Interviewer: The target is the CP4-6 prophage protein from Enterobacterales: MKHIPSLLLAGALLLPLSAQAVPNLWSADSGQGVTEYRITNTEGSVFTVNCTGNPDEDNTLQHSVAVSPVNGQGVDSHFSTEAYIVVVIDDQQYGIPSSLGWRNADNAWFAFIEAIGSATQFDVYLNDRHVGAWEPRQKNVQKVLADIASCATTHRE

The starting minibinder is: EFVVTVEVSQKELDLIKKYKNKNMSVSEKEKDGKLYAVIRLKGNPPHPSRQINFFLRKIKKKLKSQ

Co-folded model of the target and the binder:
């Protein structure tokens, strides 16, 4: 009897799970004066909200959104001049401003932060192309994004 | 890869090229009389926006010290 058990073949397919991001799970990390709220969807695309404590020359906190499609170039809403990012939450479109420190841009950013802070489903578009969808669980959103409202502040006095 | 395009002065561009790390490739672009640095972060780096923010802040500090 030849011993070629299916278990041995299945064992060869096991990847170290600790090296892969858990899909649809927000995480937060701070460094260099920036807090990053990061989430990977089931396809491997990464969505990040960057909340900076480092003002620019005009005393503006230039917060941003970064999108890294699984099969494309990653871009940042502030540092990539040709990136137009739209987040769709509950059929509402949130265009991400490329620069803050202006009333209309700051209002748009505030509305986005308020919406994303409780969203359990959202879609992302980059330059009118659908990047993907994310579905974080409510308890994860409430726990990890608990302080994200502070990211709506765009200036220091 | 992760790609950023930032409006710069010629002095800032020169400093960016001088102090870039091995995981960055830098090219330049002119459009409508404005100069831009195109910075490409190789691979799938962790924290790409934070790395760029930190790097550009260092460049601005070096510019002020000249």
């Amino acid at each position: 009897m030849k011993h070629i058990p299916s278990l041995l073949l299945a064992g060869a397919l096991l990847l170290p799970l600790s090296a892969q991001a858990v899909p649809n799970l927000w995480s937060a990390d701070s460094g260099q004066g920036v807090t990053e709220y990061r989430i990977t969807n089931t396809e491997g695309s990464v969505f990040t909200v960057n909340c900076t404590g480092n003002p620019d020359e005009d005393n503006t906190l230039q917060h941003s959104v970064a999108v890294s499609p699984v099969n494309g170039q990653g871009v940042d809403s502030h540092f990539s001049t040709e990136a137009y990012i739209v987040v769709v939450i509950d059929d509402q479109q949130y265009g991400i401003p490329s620069s803050l420190g202006w009333r209309n841009a700051d209002n748009a950013w505030f509305a986005f932060i308020e919406a994303i802070g409780s969203a359990t489903q959202f879609d992302v578009y980059l330059n009118d192309r659908h990047v993907g969808a994310w579905e974080p669980r409510q308890k994860n959103v409430q726990k990890v994004l608990a302080d994200i409202a502070s990211c709506a502040t765009t200036h220091r006095e | 890869e992760f790609v950023v395009t930032v409006e710069v002065s010629q002095k800032e561009l020169d400093l960016i090229k001088k102090y870039k790390n091995k995981n960055m490739s830098v090219s330049e672009k002119e459009k409508d009389g404005k100069l831009y640095a195109v910075i490409r972060l190789k691979g799938n780096p962790p924290h790409p926006s934070r790395q760029i923010n930190f790097f550009l802040r260092k460049i601005k500090k070096k510019l002020k010290s000249q």

Designer: Every structure and binding outcome here comes from computation, not experiment.

Interviewer: Does Phe2→Gln in the binder strengthen binding?

Designer: No, predicted binding gets much weaker. Phe2, on the first strand, lies against the target's Ala66, Gly74, Val75 and Asp76. With glutamine, no reliable bound arrangement emerges, which suggests this patch needs the nonpolar ring.

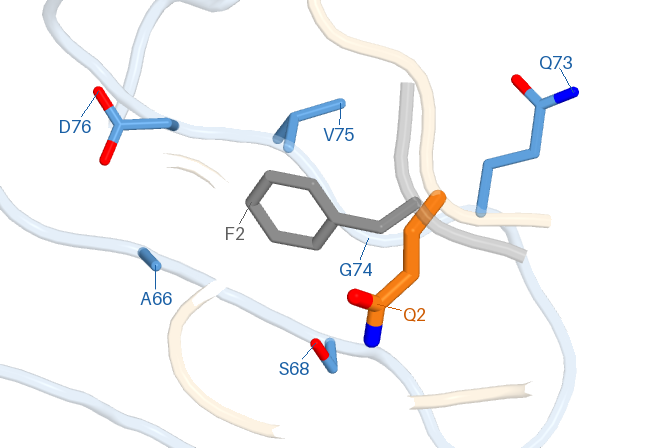
Phe2→Gln overlaid on the earlier pose, with the old side chain gray, the new one orange and target residues, including Ala66 and Val75, blue. Throughout, dashed lines are the polar contacts of just the one model drawn; some don't hold up in repeat predictions, and the text doesn't count them.

Interviewer: If the binder carried Ser49→Thr, would it bind more strongly?

Designer: No, modelled binding stays about the same, so serine remains. At this spot on the second helix, both residues hydrogen-bond to the target's Asn50 and Asp76. Threonine adds packing against those two and Phe79, without evident benefit.

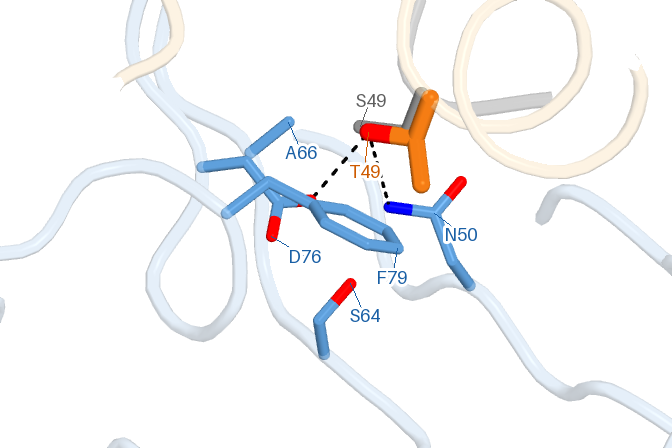
Ser49→Thr beside target residues Asn50, Asp76 and Phe79.

Interviewer: Suppose Arg40→Thr is introduced. What happens?

Designer: Predicted binding improves greatly, and this becomes the working design. Arg40, on the third strand, only grazes the target's Gln73, and threonine makes no lasting contact, so the benefit is probably indirect. A backbone hydrogen bond to the target's Ser80 now comes from binder Thr5 instead of Val3, while binder Thr5 and Tyr36 settle against the target's Thr81.

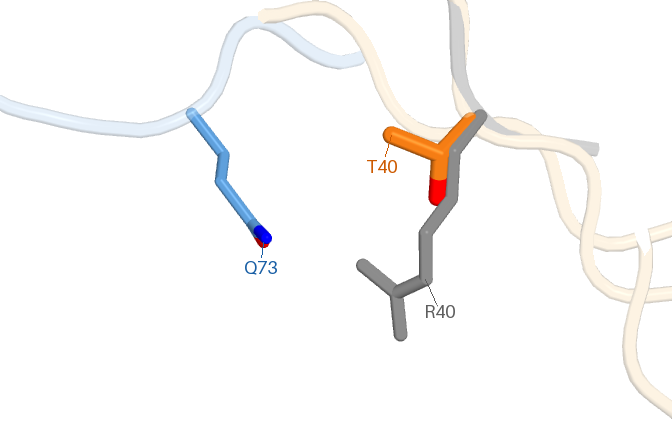
Arg40→Thr near the target's Gln73.

Interviewer: Does Leu56→Gln tighten binding?

Designer: No, binding is predicted to weaken. Both side chains reach from the second helix to the target's Phe79, but a polar amide probably suits that ring less well. Backbone hydrogen bonds from binder Thr5 and Pro46 to the target also disappear.

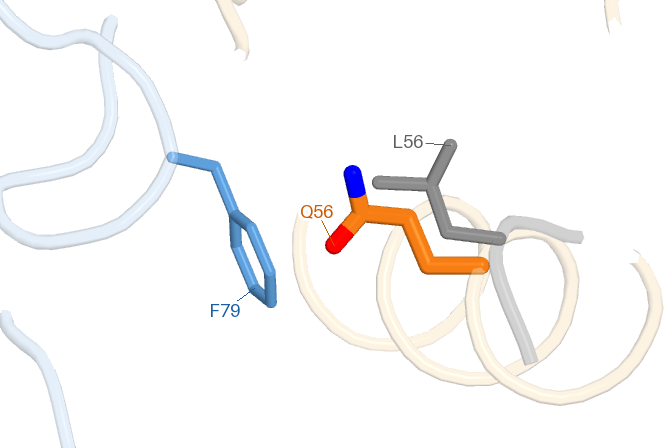
Leu56→Gln with the target's Phe79.

Interviewer: Would Ser49→Met together with Lys64→Thr make binding stronger?

Designer: No, it weakens sharply in the prediction, leaving no dependable pose. Ser49 hydrogen-bonds to the target's Asn50 and Asp76, whereas Lys64, farther along the helix, hardly reaches the target's Glu57. Methionine may crowd serine's site, but neither change is tested alone.

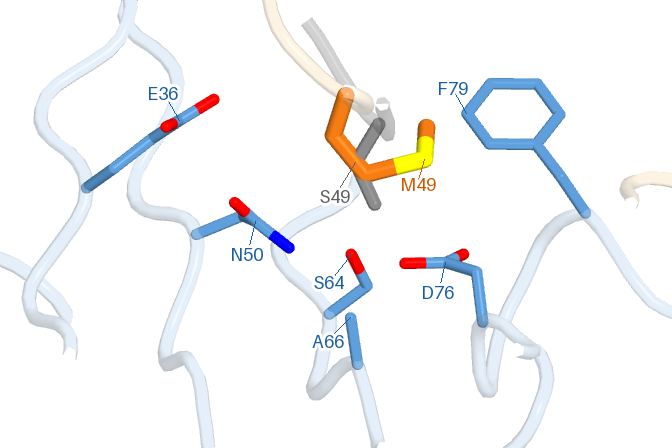
Ser49→Met among target residues Asn50, Asp76 and Phe79.

Interviewer: What happens with Val4→Ala and Ser49→Thr?

Designer: Computed binding improves, and both join the working design. On the first strand, alanine gives up most of valine's contact with the target's Phe79. Thr49 packs against that ring and keeps the hydrogen bonds to the target's Asn50 and Asp76. Since threonine alone makes little difference in the starting design, the two may work together around Phe79.

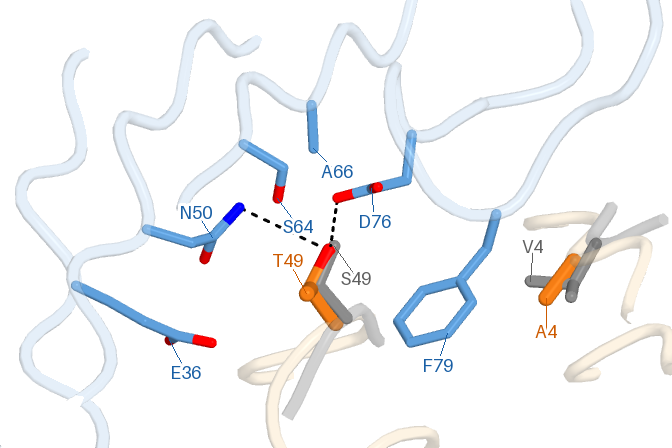
Val4→Ala and Ser49→Thr with target residues Asn50, Asp76 and Phe79.

Interviewer: Do Pro48→Arg and Leu56→Met strengthen binding?

Designer: No, the modelled binding is weaker. In the second helix, Pro48 just brushes the target's Glu36, while arginine hydrogen-bonds to the target's Ser68. Methionine loses leucine's steady hold on the target's Phe79. That loss, or giving up proline's rigidity, may outweigh the new bond.

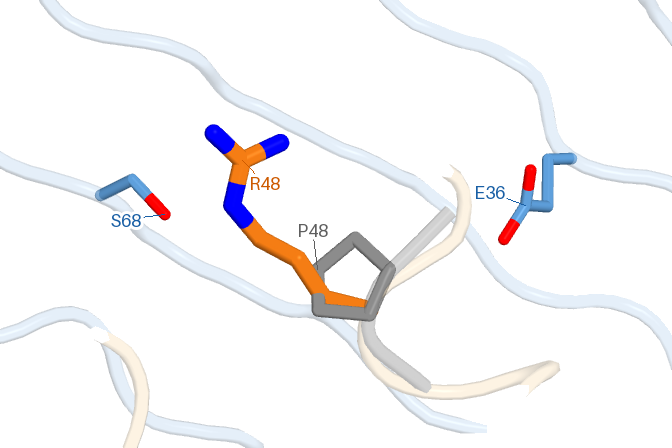
Pro48→Arg near target residues Glu36 and Ser68.

Interviewer: If the binder carried Phe2→His, would it hold more tightly?

Designer: No, its predicted hold is far weaker. Histidine hydrogen-bonds to the backbone of the target's Gly74 and still touches Val75, but loses Ala66 and Asp76. A smaller, more polar ring apparently cannot replace phenylalanine's broad packing.

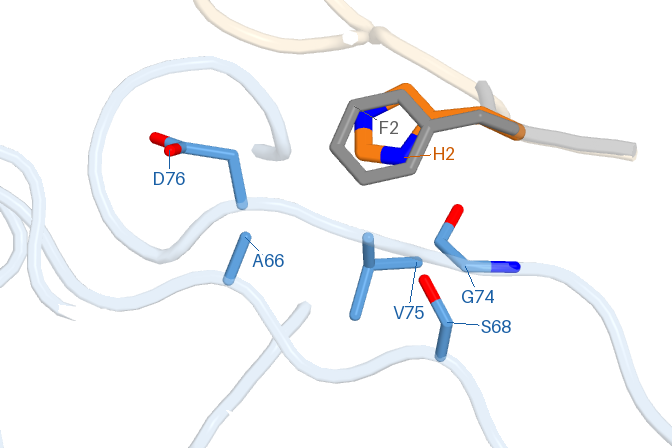
Phe2→His with target residues Ala66, Gly74, Val75 and Asp76.

Interviewer: Suppose the change is His47→Asp. What follows?

Designer: Binding is expected to fall steeply. His47, in a loop, rests against the target's Asp29 and Glu36 and hydrogen-bonds to the latter. Aspartate keeps only a faint contact with Glu36, plausibly because the acidic patch repels it.

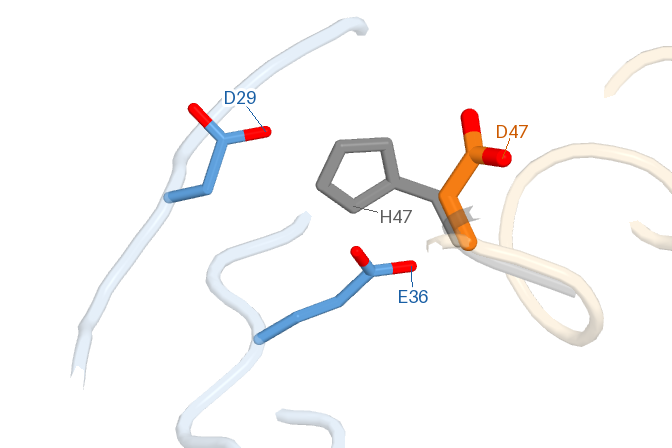
His47→Asp beside target residues Asp29 and Glu36.

Interviewer: Does pairing Lys31→Leu with Arg50→Met improve binding?

Designer: No, predicted binding drops. On the second strand, Lys31's salt bridge to the target's Glu82 gives way to packing against Thr81. On the helix, Arg50 forms a salt bridge with the target's Asp29 and contacts Gly31, Gln32, Val34 and Glu36; methionine retains only Val34. Either lost charge pair could matter.

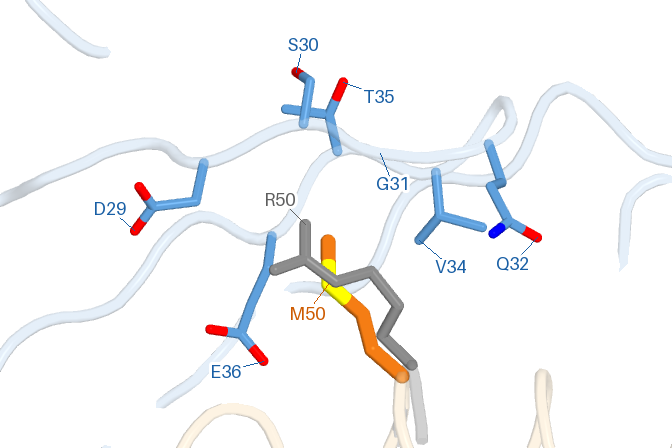
Arg50→Met with target residues Asp29, Gly31, Gln32 and Val34.

Interviewer: Would Phe2→Tyr give stronger binding?

Designer: No, computed binding is much weaker. Tyrosine keeps the target's Gly74, Val75 and Asp76 but loses Ala66, and binder Thr49 stops packing against Asp76. Those are modest differences for so large a drop, though the site may have no place for an added hydroxyl.

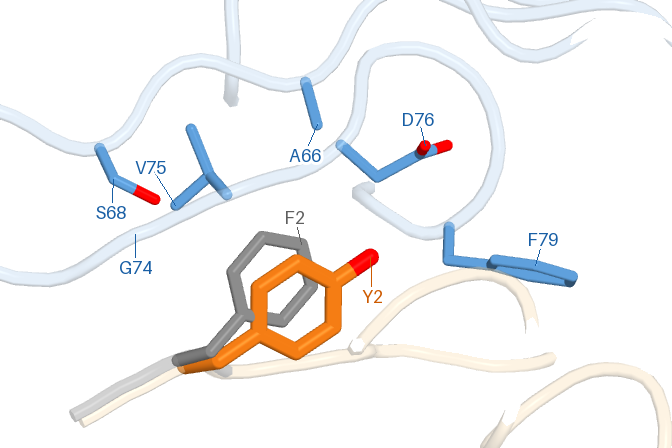
Phe2→Tyr with target residues Ala66, Gly74, Val75 and Asp76.

Interviewer: What would Asn53→Ile do?

Designer: It improves predicted binding and enters the working design. Asn53, on the second helix, touches the target's Phe79, while isoleucine reaches both Phe79 and Val34. Spanning two hydrophobic residues probably more than repays the contacts lost by binder Arg50 and Arg57 with the target's Gln32 and Asn54.

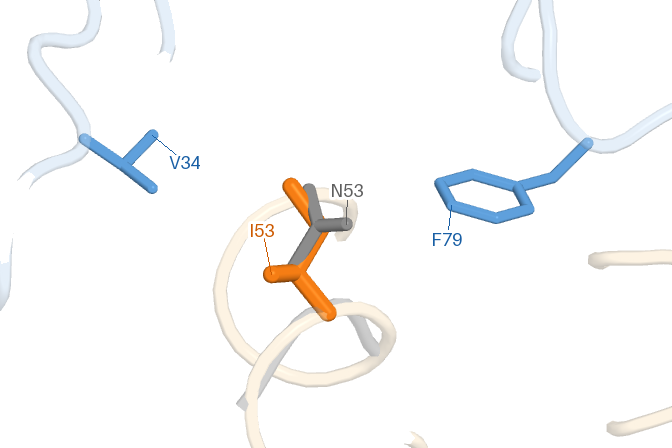
Asn53→Ile with target residues Val34 and Phe79.

Interviewer: Does Arg57→Lys strengthen binding?

Designer: No, the prediction is about level, so arginine stays. Lysine turns this helix position's glancing contact with the target's Asn54 into a hydrogen bond. The charge is unchanged, and competition from water may leave that bond worth little.

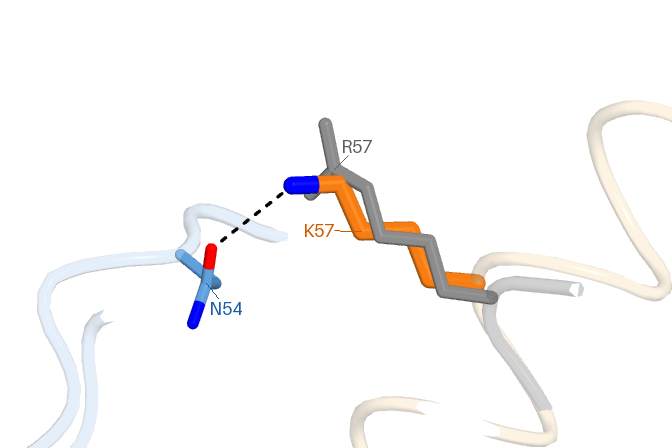
Arg57→Lys near the target's Asn54.

Interviewer: With Glu1→Asn and Phe54→Tyr, would binding get stronger?

Designer: No, modelled binding hardly moves, and neither is kept. At the start of the first strand, asparagine loses glutamate's hydrogen bond to the target's Gln73 but preserves backbone pairing with Gly74. On the helix, Phe54 covers the target's Gly31 and Gln32, and tyrosine keeps Gln32. The surviving contacts seem sufficient.

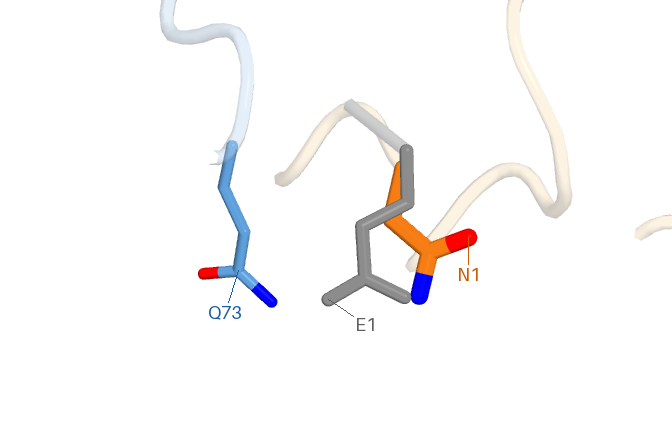
Glu1→Asn beside the target's Gln73.

Interviewer: Suppose Tyr36→Leu and His47→Arg come together. What happens?

Designer: Binding is predicted to weaken. On the third strand, leucine loses most of tyrosine's packing against the target's Thr81. Arg47 gains a salt bridge to the target's Asp29, yet binder Arg50 and Ile53 both lose the target's Val34. Extra charge pairing apparently fails to cover the lost packing, though the two changes cannot be separated.

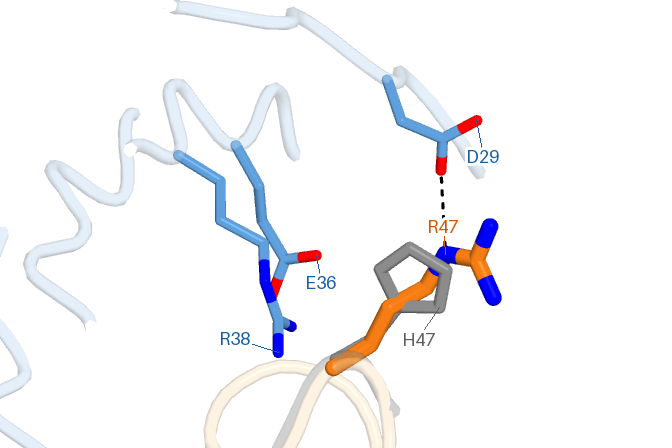
His47→Arg with target residues Asp29, Glu36 and Arg38.

Interviewer: Does Ile52→Leu improve binding?

Designer: No, computed binding declines. Both residues meet the target's Phe79 from the second helix, although binder His47 loses its contact with the target's Asp29. The contacts offer no clear explanation; isoleucine's shape may simply fit better.

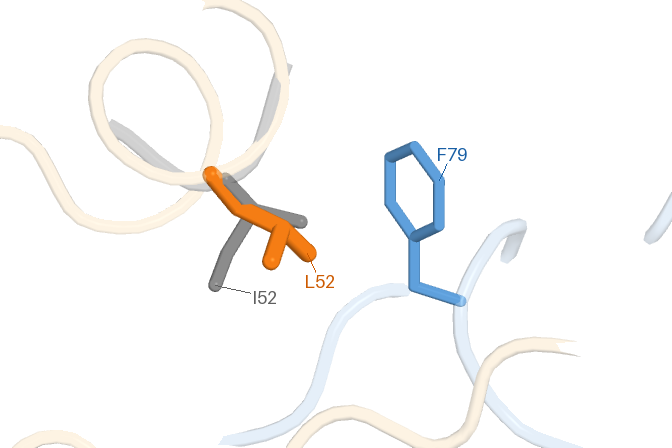
Ile52→Leu beside the target's Phe79.

Interviewer: If the binder carried Tyr36→Lys and Phe54→Ser, would it bind better?

Designer: No, it is expected to bind more weakly. Lysine still lies against the target's Thr81, but binder Lys29 loses its hydrogen bond there. Serine trades phenylalanine's packing over the target's Gly31 and Gln32 for a hydrogen bond to Gln32. Removing either ring could be the cost.

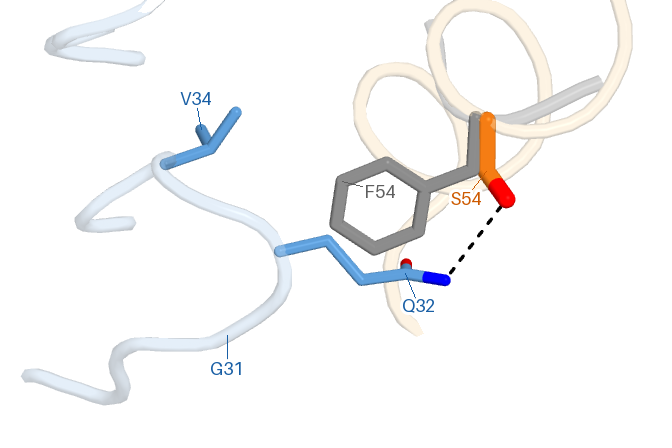
Phe54→Ser with target residues Gly31, Gln32 and Val34.

Interviewer: What happens with Ile52→Glu?

Designer: Predicted binding becomes far weaker. Isoleucine's contact with the target's Phe79 vanishes, and glutamate finds no stable partner. The binder shifts, and its His47 moves toward the target's Val46 and Thr48. A charge seems poorly tolerated in this hydrophobic cluster.

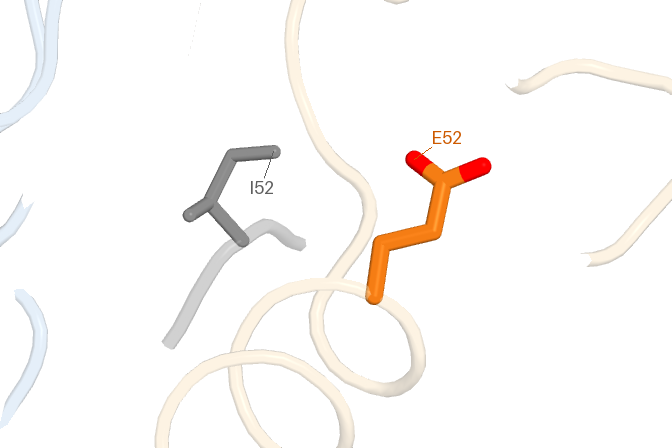
Ile52→Glu with the earlier binder laid onto the variant's pose.

Interviewer: Does His47→Tyr strengthen binding?

Designer: No, modelled binding weakens. Tyrosine still rests against the target's Asp29 and Glu36 but lacks histidine's hydrogen bond to Glu36, suggesting that ring packing alone falls short here.

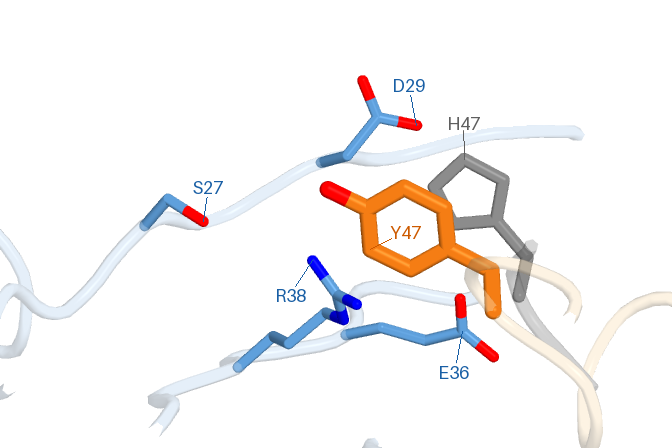
His47→Tyr near target residues Asp29, Glu36 and Arg38.

Interviewer: Which variant comes out best overall?

Designer: The one carrying Val4→Ala, Arg40→Thr, Ser49→Thr and Asn53→Ile. Its interface is modelled with confidence, and it is predicted to bind far better than the start.

Its sequence is: EFVATVEVSQKELDLIKKYKNKNMSVSEKEKDGKLYAVITLKGNPPHPTRQIIFFLRKIKKKLKSQ

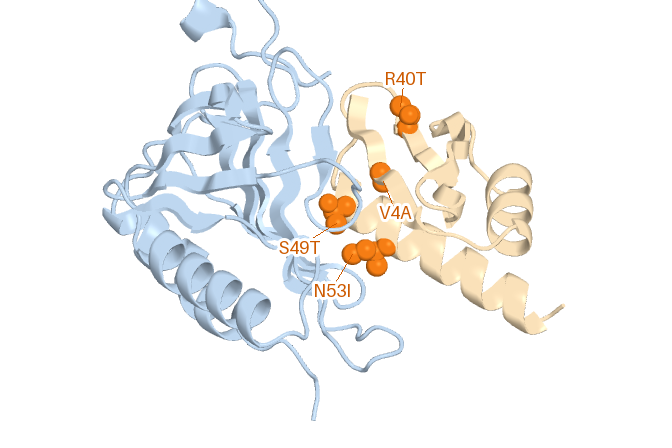
The final complex, with the target pale blue, the binder pale orange and side chains that differ from the start as orange spheres.

Interviewer: What does this target want from a binder?

Designer: The predictions favor a first strand that pairs with the target's backbone at Gly74 and Phe79, with phenylalanine at binder position 2. They also favor nonpolar packing around the target's Phe79 from binder Ile52, Ile53 and Leu56, with Ile53 reaching the target's Val34 as well. Beside that cluster, a small hydrogen-bonding Thr49 does well together with Ala4, and threonine outperforms arginine at position 40.

At the target's acidic Asp29 and Glu36, the preferred binder residues are His47 and, on the evidence of a paired change, Arg50. Rings at binder positions 36 and 54 look useful on similarly shared evidence, while position 57 accepts arginine or lysine.

The predictions disfavor polar groups at binder positions 2 and 56, negative charge at 47 or 52, and possibly bulk at 49. Even close substitutes, such as tyrosine at 2 or leucine at 52, lower predicted binding.